An antibody Fv against the putative TonB box-like protein

The surface that the binder covers on the putative TonB box-like protein is built mostly from strands and loops. It combines aromatic side chains, basic residues and an exposed loop in which a glutamate sits between two threonines.

Target sequence: MFYRHYKGNDYYVLGVVKQGVNPEKAKGYLSATHTETGHVQPVFLYENGFHANIDDSLILYIDTQGNYWLRPEEMFFEYVEVDGQSVRRFTPFNPRTMGGN

Starting design: VH: EVQLVESGPALVKPTQTLTLTCSFSGFSLNTSKVRLSWIRQPPGKALEWLALIFYYKGSDYITYSSSLKTRLTISKDTSKSQVVLTMTNMDPVDTATYYCARTYSEDSSDYARLDLWGRGTLVTVSS VL: QPVLTQPPSASGTPGQRVTISCSGSSSNLGKWDASWYQQVPGTAPKLLIYGNNKRPSGVPDRFSGSKSATSASLAISGLQSEDEADYYCAAFASSDGARIVFGGGTKLTVL

A model of the two together, with the target as the first chain:
């Protein structure tokens, strides 16, 4: 699903990442950057999901430059104050409607 | 009022340990929106980042300059509103003005937004 | 070698437009926003641009910033004698934790 950050940048959400890694279930991996700690770490691809060595529920998403990101799920869906207005940090949109949603 | 003030010795002898204190007021480090860095500048030379500390999900996170990490320790004392930098085995090449600086941002993409700087403190390393 | 590369000097005459480049990599400017600092000799650096192109309150609108791919640029239009200073770009860099990296600085001379 496509999301627009309140600063205007667009992202694509790949899914929610769960804690705990079993190497026998992993089909591959990608490297992602944690937005808050700056750590780059592997995210393992399972048949039906994403897993990593993490202590939190994280949203995995990709930016227009091809970087993969991990952001706490709470933070992804929260509201932030911008110029006295409460806005979503990330707002879903449909790119086919040209930002009309 | 929002302030950062560096304090410490003006003169240190080679091999001694430097201890610098950054006293802050008007804000809290109990949020991931605020990060505090130490940065130095040798006379006539470029800025060099040394260390960063911030709070995230109940823990303090700390990063050091890769080239200096074996010599650096950063800690905070929230009851005193202070952050302390310790640098071991000082050498004349470490002569610099040492700054503490704050990042404030609502989003992680701006965490290199050093919006508040102390005036700096000159540390000379000489025998 | 600084992680971010800036020209060591730049110059212009009053009223001209000057640009200062900052070249980085995928681990810093390719992921993270640029910031810029002005430093008058003998003083602490002052934040000039953050979030690639945003000015804090009190910074004149003749200062502007941009970023494309792994490079950032600071532009100063209507150059004035008080703009003579050192200018530094900065960004995060990430690997095993977030780090701040600075450019080597650009000494701007107003002729």
């Amino acid at each position: 699903m496509f999301y627009r950050h309140y600063k205007g940048n667009d992202y694509y959400v790949l899914g929610v990442v769960k804690q705990g890694v079993n190497p026998e279930k992993a089909k591959g991996y990608l490297s992602a950057t944690h937005t808050e700690t700056g750590h780059v770490q592997p995210v393992f691809l399972y048949e039906n999901g994403f897993h990593a060595n993490i202590d939190d529920s994280l949203i995995l998403y990709i930016d227009t430059q091809g970087n993969y990101w991990l952001r706490p799920e709470e933070m992804f869906f929260e509201y932030v104050e911008v110029d006295g207005q409460s806005v979503r940090r990330f707002t879903p949109f449909n790119p086919r409607t040209m930002g009309g949603n | 009022e929002v302030q950062l003030v560096e304090s410490g010795p003006a003169l240190v002898k080679p091999t001694q340990t430097l201890t610098l204190t950054c006293s802050f007021s008007g804000f809290s480090l109990n949020t991931s929106k605020v990060r505090l860095s130490w940065i130095r500048q040798p006379p006539g030379k470029a800025l060099e980042w040394l260390a960063l500390i911030f709070y995230y999900k109940g823990s303090d996170y700390i990063t050091y300059s890769s080239s200096l990490k074996t010599r650096l320790t950063i800690s905070k004392d929230t009851s005193k509103s202070q952050v302390v930098l310790t640098m071991t085995n000082m050498d004349p090449v470490d002569t610099a003005t040492y700054y503490c600086a704050r990042t404030y941002s609502e989003d992680s993409s701006d965490y290199a937004r050093l919006d508040l700087w102390g005036r700096g403190t000159l540390v000379t390393v000489s025998s | 070698q600084p992680v971010l590369t800036q020209p060591p000097s730049a110059s212009g005459t009053p009223g001209q437009r000057v640009t200062i480049s900052c070249s980085g990599s995928s681990s810093n400017l390719g992921k993270w926003d640029a910031s810029w600092y002005q430093q008058v000799p003998g003083t602490a650096p002052k934040l000039l641009i953050y979030g690639n192109n945003k000015r804090p309150s009190g910074v004149p609108d003749r200062f502007s910033g941009s970023k494309s791919a792994t490079s950032a640029s600071l532009a100063i239009s209507g150059l004035q004698s008080e703009d003579e200073a050192d200018y530094y770009c900065a960004a995060f860099a990430s690997s095993d934790g977030a780090r701040i990296v600075f450019g080597g600085g650009t000494k701007l001379t107003v002729l």

Binder residues carry the prefix H: or L: for the heavy or light chain, and target residues have none. Numbering is sequential along each chain. Every structure and effect here comes from computer prediction, not measurement. Each trial is compared with the parent sequence, the best design up to that point.

Should H:F54->L together with L:A98->V be avoided?

Prediction: yes, binding drops. In CDR-H2, the phenylalanine rests against E36, whereas leucine meets T37. In CDR-L3, valine touches G38 but gives up alanine's backbone hydrogen bond to T37. Several hydrogen bonds elsewhere rearrange, and either substitution could be responsible.

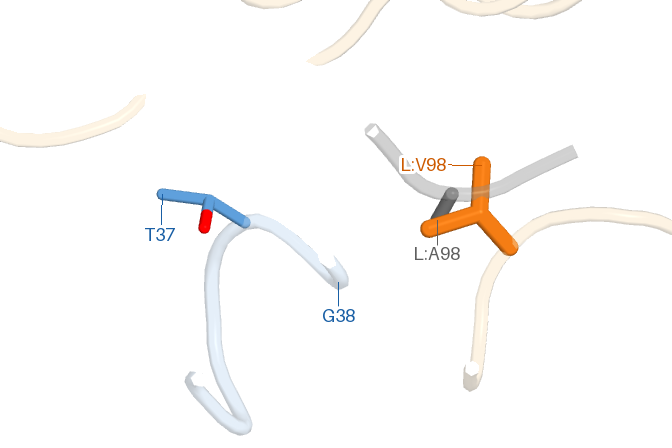
L:A98->V near target T37 and G38, with the old side chain gray, the new one orange and target residues blue. The close-ups each come from a single predicted structure, whose polar contacts are dashed; the text counts only contacts that most of the models share.

True or false: H:R35->V with H:E106->R strengthens binding.

Prediction: false; binding gets much weaker. Valine cannot replace the CDR-H1 arginine's hydrogen bond to the E36 backbone, and H:Y111 also lets go of E36. In CDR-H3, the new arginine loses the backbone bond to R89 and only grazes M75. Its positive charge may be unwelcome near R89.

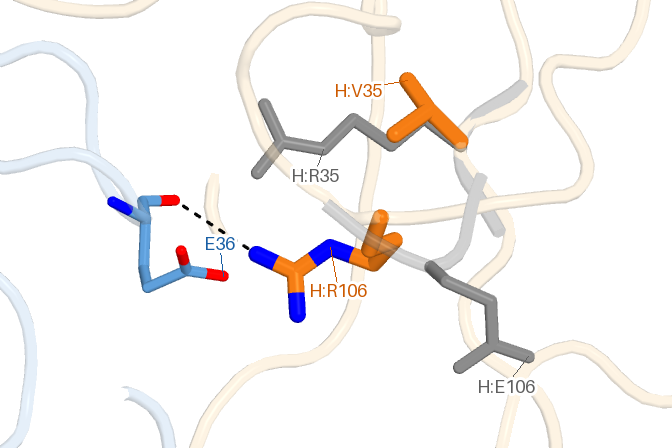
H:E106->R and H:R35->V with target E36, the old binder overlaid on the new pose.

What do H:R35->S and H:D107->N do to the strength of the complex?

Prediction: they weaken it greatly, and no reliable binding arrangement emerges. In the parent sequence, H:R35 holds the E36 backbone, while H:D107 in CDR-H3 bonds to H5 and forms salt bridges with R71 and R89. Removing both charges plausibly removes important anchors.

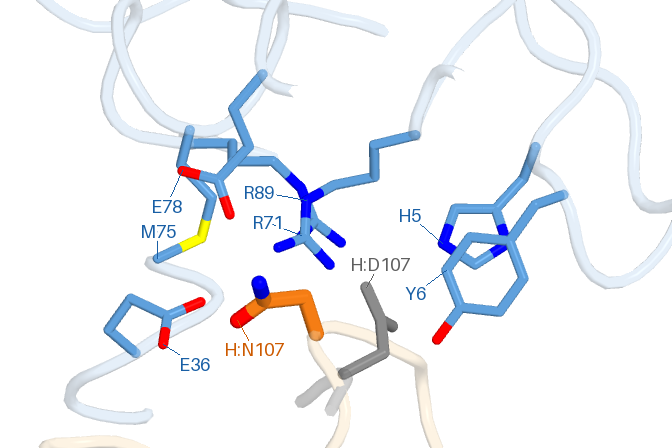
H:D107->N overlaid on the earlier design's pose, among target H5, R71, R89 and their neighbors.

If H:F54->I and L:S95->V were the only differences from the parent sequence, would binding remain the same?

Prediction: no, it would decrease. Like leucine, isoleucine trades E36 for T37. The CDR-L3 serine pairs its backbone with V40, but valine makes no lasting contact. Its branched side chain may favor a different loop shape.

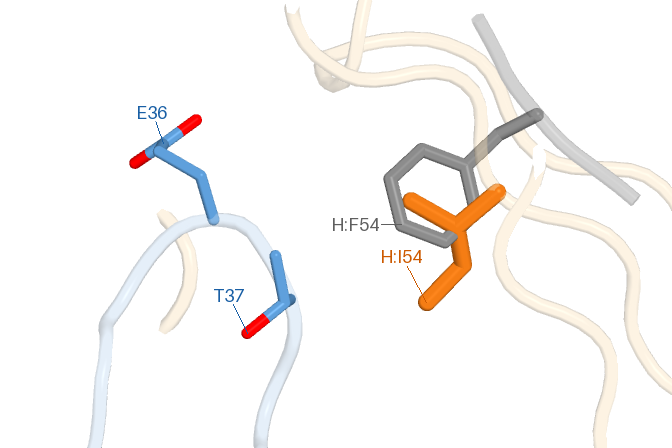
H:F54->I beside target E36 and T37.

Should H:Y61->L combined with L:K31->W be avoided?

Prediction: yes, binding drops sharply. Leucine only brushes T37, where the CDR-H2 tyrosine packs. In CDR-L1, tryptophan keeps lysine's packing against N67 and W69 but loses its hydrogen bond to T33, and neighboring L:G30 releases N67. The bulky ring may disturb this polar arrangement, though it is not tested alone.

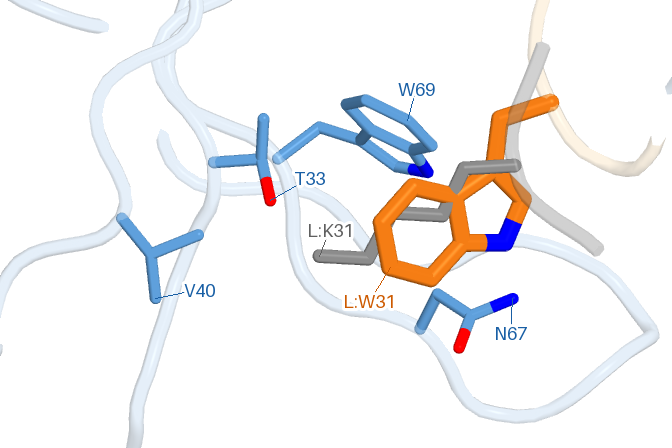
L:K31->W among target T33, V40, N67 and W69.

True or false: H:S109->F strengthens binding.

Prediction: true, binding improves. This CDR-H3 position gives up a hydrogen bond to K7 and instead settles against the target's Y11, Y61 and W69. Next door, H:S108 exchanges its bond to T35 for bonds to E36 and R71. Covering an aromatic patch with a nonpolar ring probably outweighs the lost polar contact. This variant becomes the parent sequence.

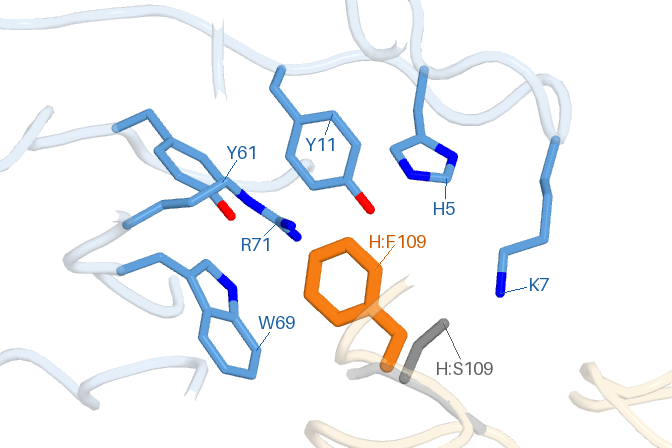
H:S109->F with target K7, Y11, Y61, W69 and nearby residues.

What do H:F54->G and L:S94->G do to the strength of the complex?

Prediction: they weaken it. Position H:54 loses its contact with E36, as does the ring of H:Y111, and L:94 in CDR-L3 now scarcely reaches G38. Glycines remove packing surface and add flexibility, which new contacts from H:Y61 and L:S95 apparently cannot offset.

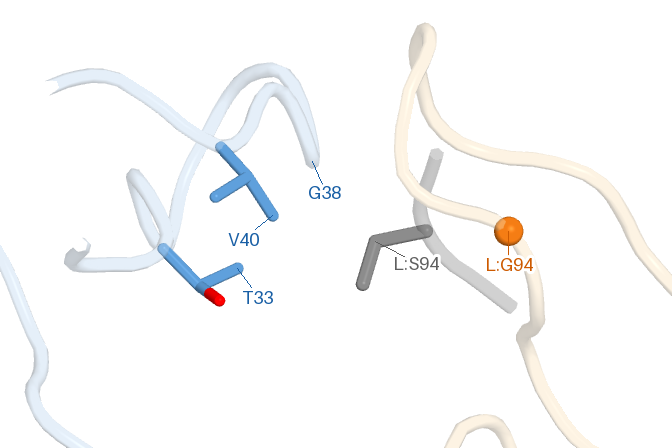
L:S94->G near target T33, G38 and V40.

If H:Y61->S and L:A98->Q were the only differences from the parent sequence, would binding remain the same?

Prediction: no, it would increase. Both positions lose their contacts with T37, and neither new residue holds the target steadily. Meanwhile, in CDR-H1, H:S32 gains a hydrogen bond to E36 and H:K33 a salt bridge with E78, although it also approaches the like-charged R89. The benefit may come from a resettled interface, and neither substitution can claim it alone. Both are carried forward.

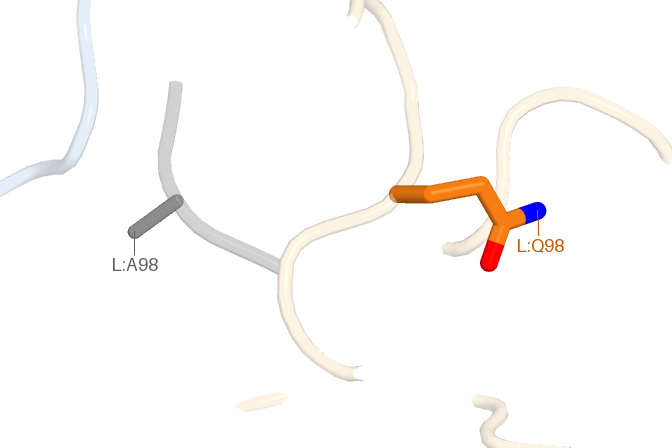
L:A98->Q, with the old binder overlaid on the new pose and no target residue close enough to draw.

Should H:R35->H together with H:Y56->D be avoided?

Prediction: yes, binding drops steeply. H:R35 now grips E36 through both a backbone bond and a salt bridge. H:Y56 in CDR-H2 lies against H34, E36, T37 and P72, and hydrogen-bonds to H34 and D56. Neither replacement keeps a stable contact, and the aspartate may also be repelled by E36 and D56.

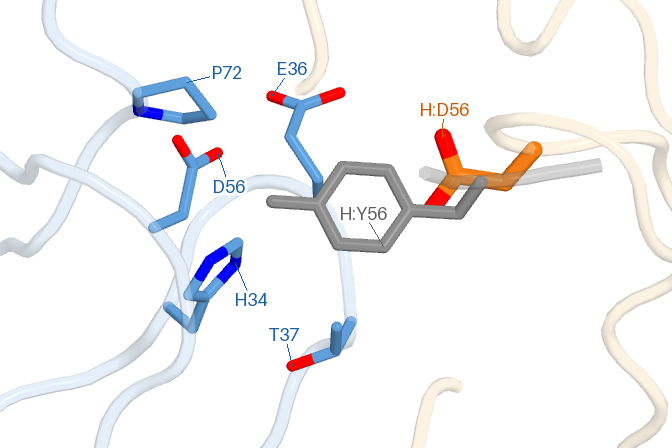
H:Y56->D amid target H34, E36, T37, D56 and P72.

True or false: H:D107->Y with L:S94->F strengthens binding.

Prediction: false; binding gets far weaker, and the Fv cannot be placed with confidence. In the current parent sequence, H:D107 forms a salt bridge with K7, while L:S94 only skims T33, G38 and V40. Lost charge and crowding by the rings are both possible causes.

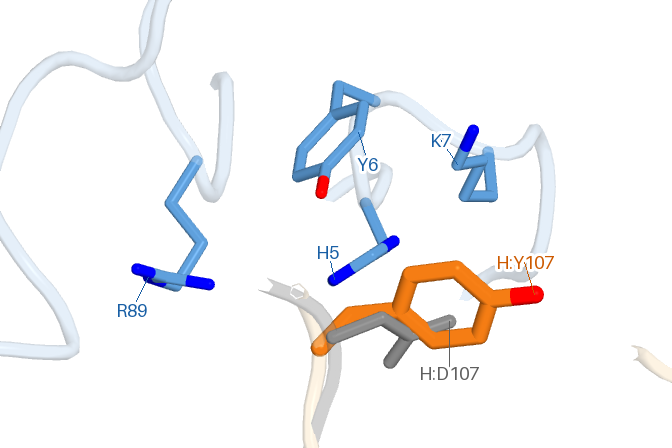
H:D107->Y near target H5, Y6, K7 and R89.

What does L:R99->Y do to the strength of the complex?

Prediction: it weakens it. This CDR-L3 arginine bonds to the T37 backbone and lies against G38, while tyrosine maintains neither contact. Adjacent residues gain hydrogen bonds, but H:S32, H:F54 and H:Y56 lose contacts. Arginine's long, flexible side chain seems better suited to reaching this backbone.

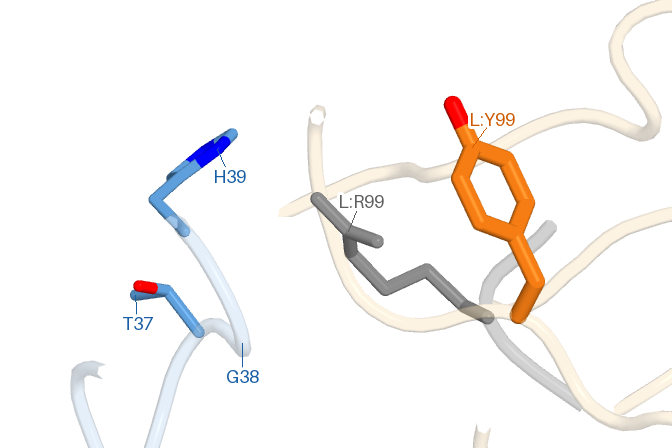
L:R99->Y beside target T37, G38 and H39.

If H:Y56->F were the only difference from the parent sequence, would binding remain the same?

Prediction: yes, it would stay about the same. Without the hydroxyl, the hydrogen bonds to H34 and D56 disappear, but the ring still covers H34, E36, T37 and P72. Packing appears to be this position's main contribution. The parent sequence keeps tyrosine.

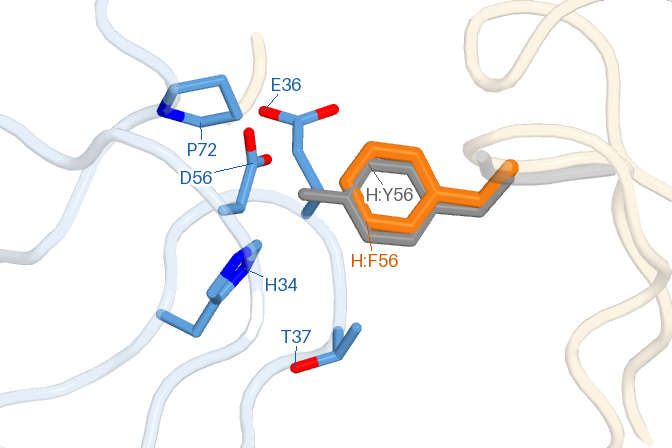
H:Y56->F with target H34, E36, T37, D56 and P72.

Should H:D107->W be avoided?

Prediction: yes, binding falls a long way. Tryptophan lies against H5 and K7 but cannot form the salt bridge, and H:E106 loses its own with R89. This lone substitution suggests that the basic patch prefers a small acid, consistent with the paired trials that introduce asparagine or tyrosine here.

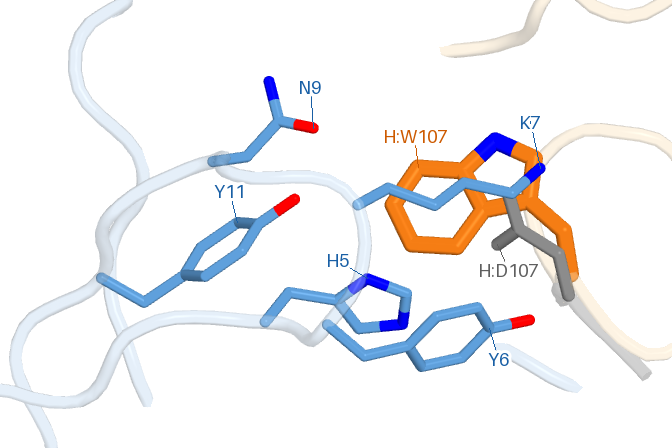
H:D107->W near target H5, Y6, K7, N9 and Y11.

True or false: H:E106->G strengthens binding.

Prediction: false; binding is essentially unchanged. The salt bridge with R89 goes, as does the one between H:K33 and E78, but glycine preserves the backbone hydrogen bond to R89. That bond, which arginine loses at this position, may matter more than the charge. The glutamate stays.

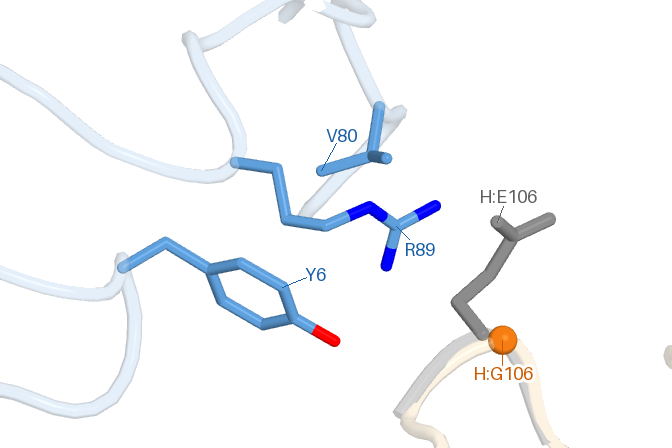
H:E106->G near target Y6, V80 and R89.

What does L:W32->Y do to the strength of the complex?

Prediction: it weakens it. The CDR-L1 tryptophan spans T33, T35, G38 and W69, whereas tyrosine reaches only W69. H:D107 also switches from K7 to H5, R71 and R89. The smaller ring probably leaves this broad surface underfilled, so tryptophan is retained.

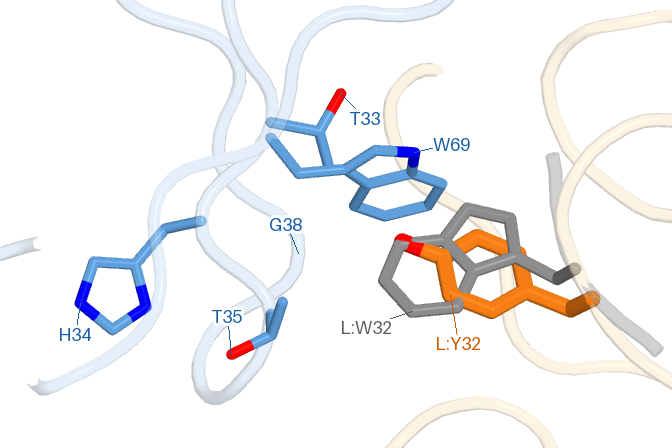
L:W32->Y with target T33, H34, T35, G38 and W69.

The best design overall carries H:S109->F, H:Y61->S and L:A98->Q. It is predicted to bind better than the starting design, with a confidently modelled interface.

Final design: VH: EVQLVESGPALVKPTQTLTLTCSFSGFSLNTSKVRLSWIRQPPGKALEWLALIFYYKGSDSITYSSSLKTRLTISKDTSKSQVVLTMTNMDPVDTATYYCARTYSEDSFDYARLDLWGRGTLVTVSS VL: QPVLTQPPSASGTPGQRVTISCSGSSSNLGKWDASWYQQVPGTAPKLLIYGNNKRPSGVPDRFSGSKSATSASLAISGLQSEDEADYYCAAFASSDGQRIVFGGGTKLTVL

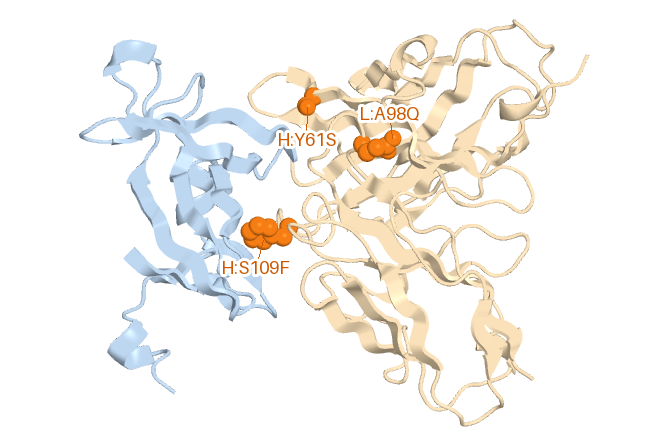
The final complex, with the target pale blue, the binder pale orange and side chains that differ from the start as orange spheres.

What does this target want from a binder? The predictions favor rings on its packing surfaces: phenylalanine at H:109 against Y11 and W69, tryptophan at L:32 across T33, T35 and W69, and tyrosine or phenylalanine at H:56 over H34 and P72. They also favor aspartate at H:107 facing the basic patch of K7, R71 and R89, and arginine at L:99 reaching the T37 backbone. Arginine at H:35, phenylalanine at H:54 and lysine at L:31 look worth keeping, though each is only changed alongside another residue.

The H:56 hydroxyl and the H:106 side chain each appear dispensable. The predictions argue against putting bulk in place of the H:107 acid, shrinking the L:32 ring, or stripping away the contacts around E36 and T37 made by H:35, H:56 and L:99.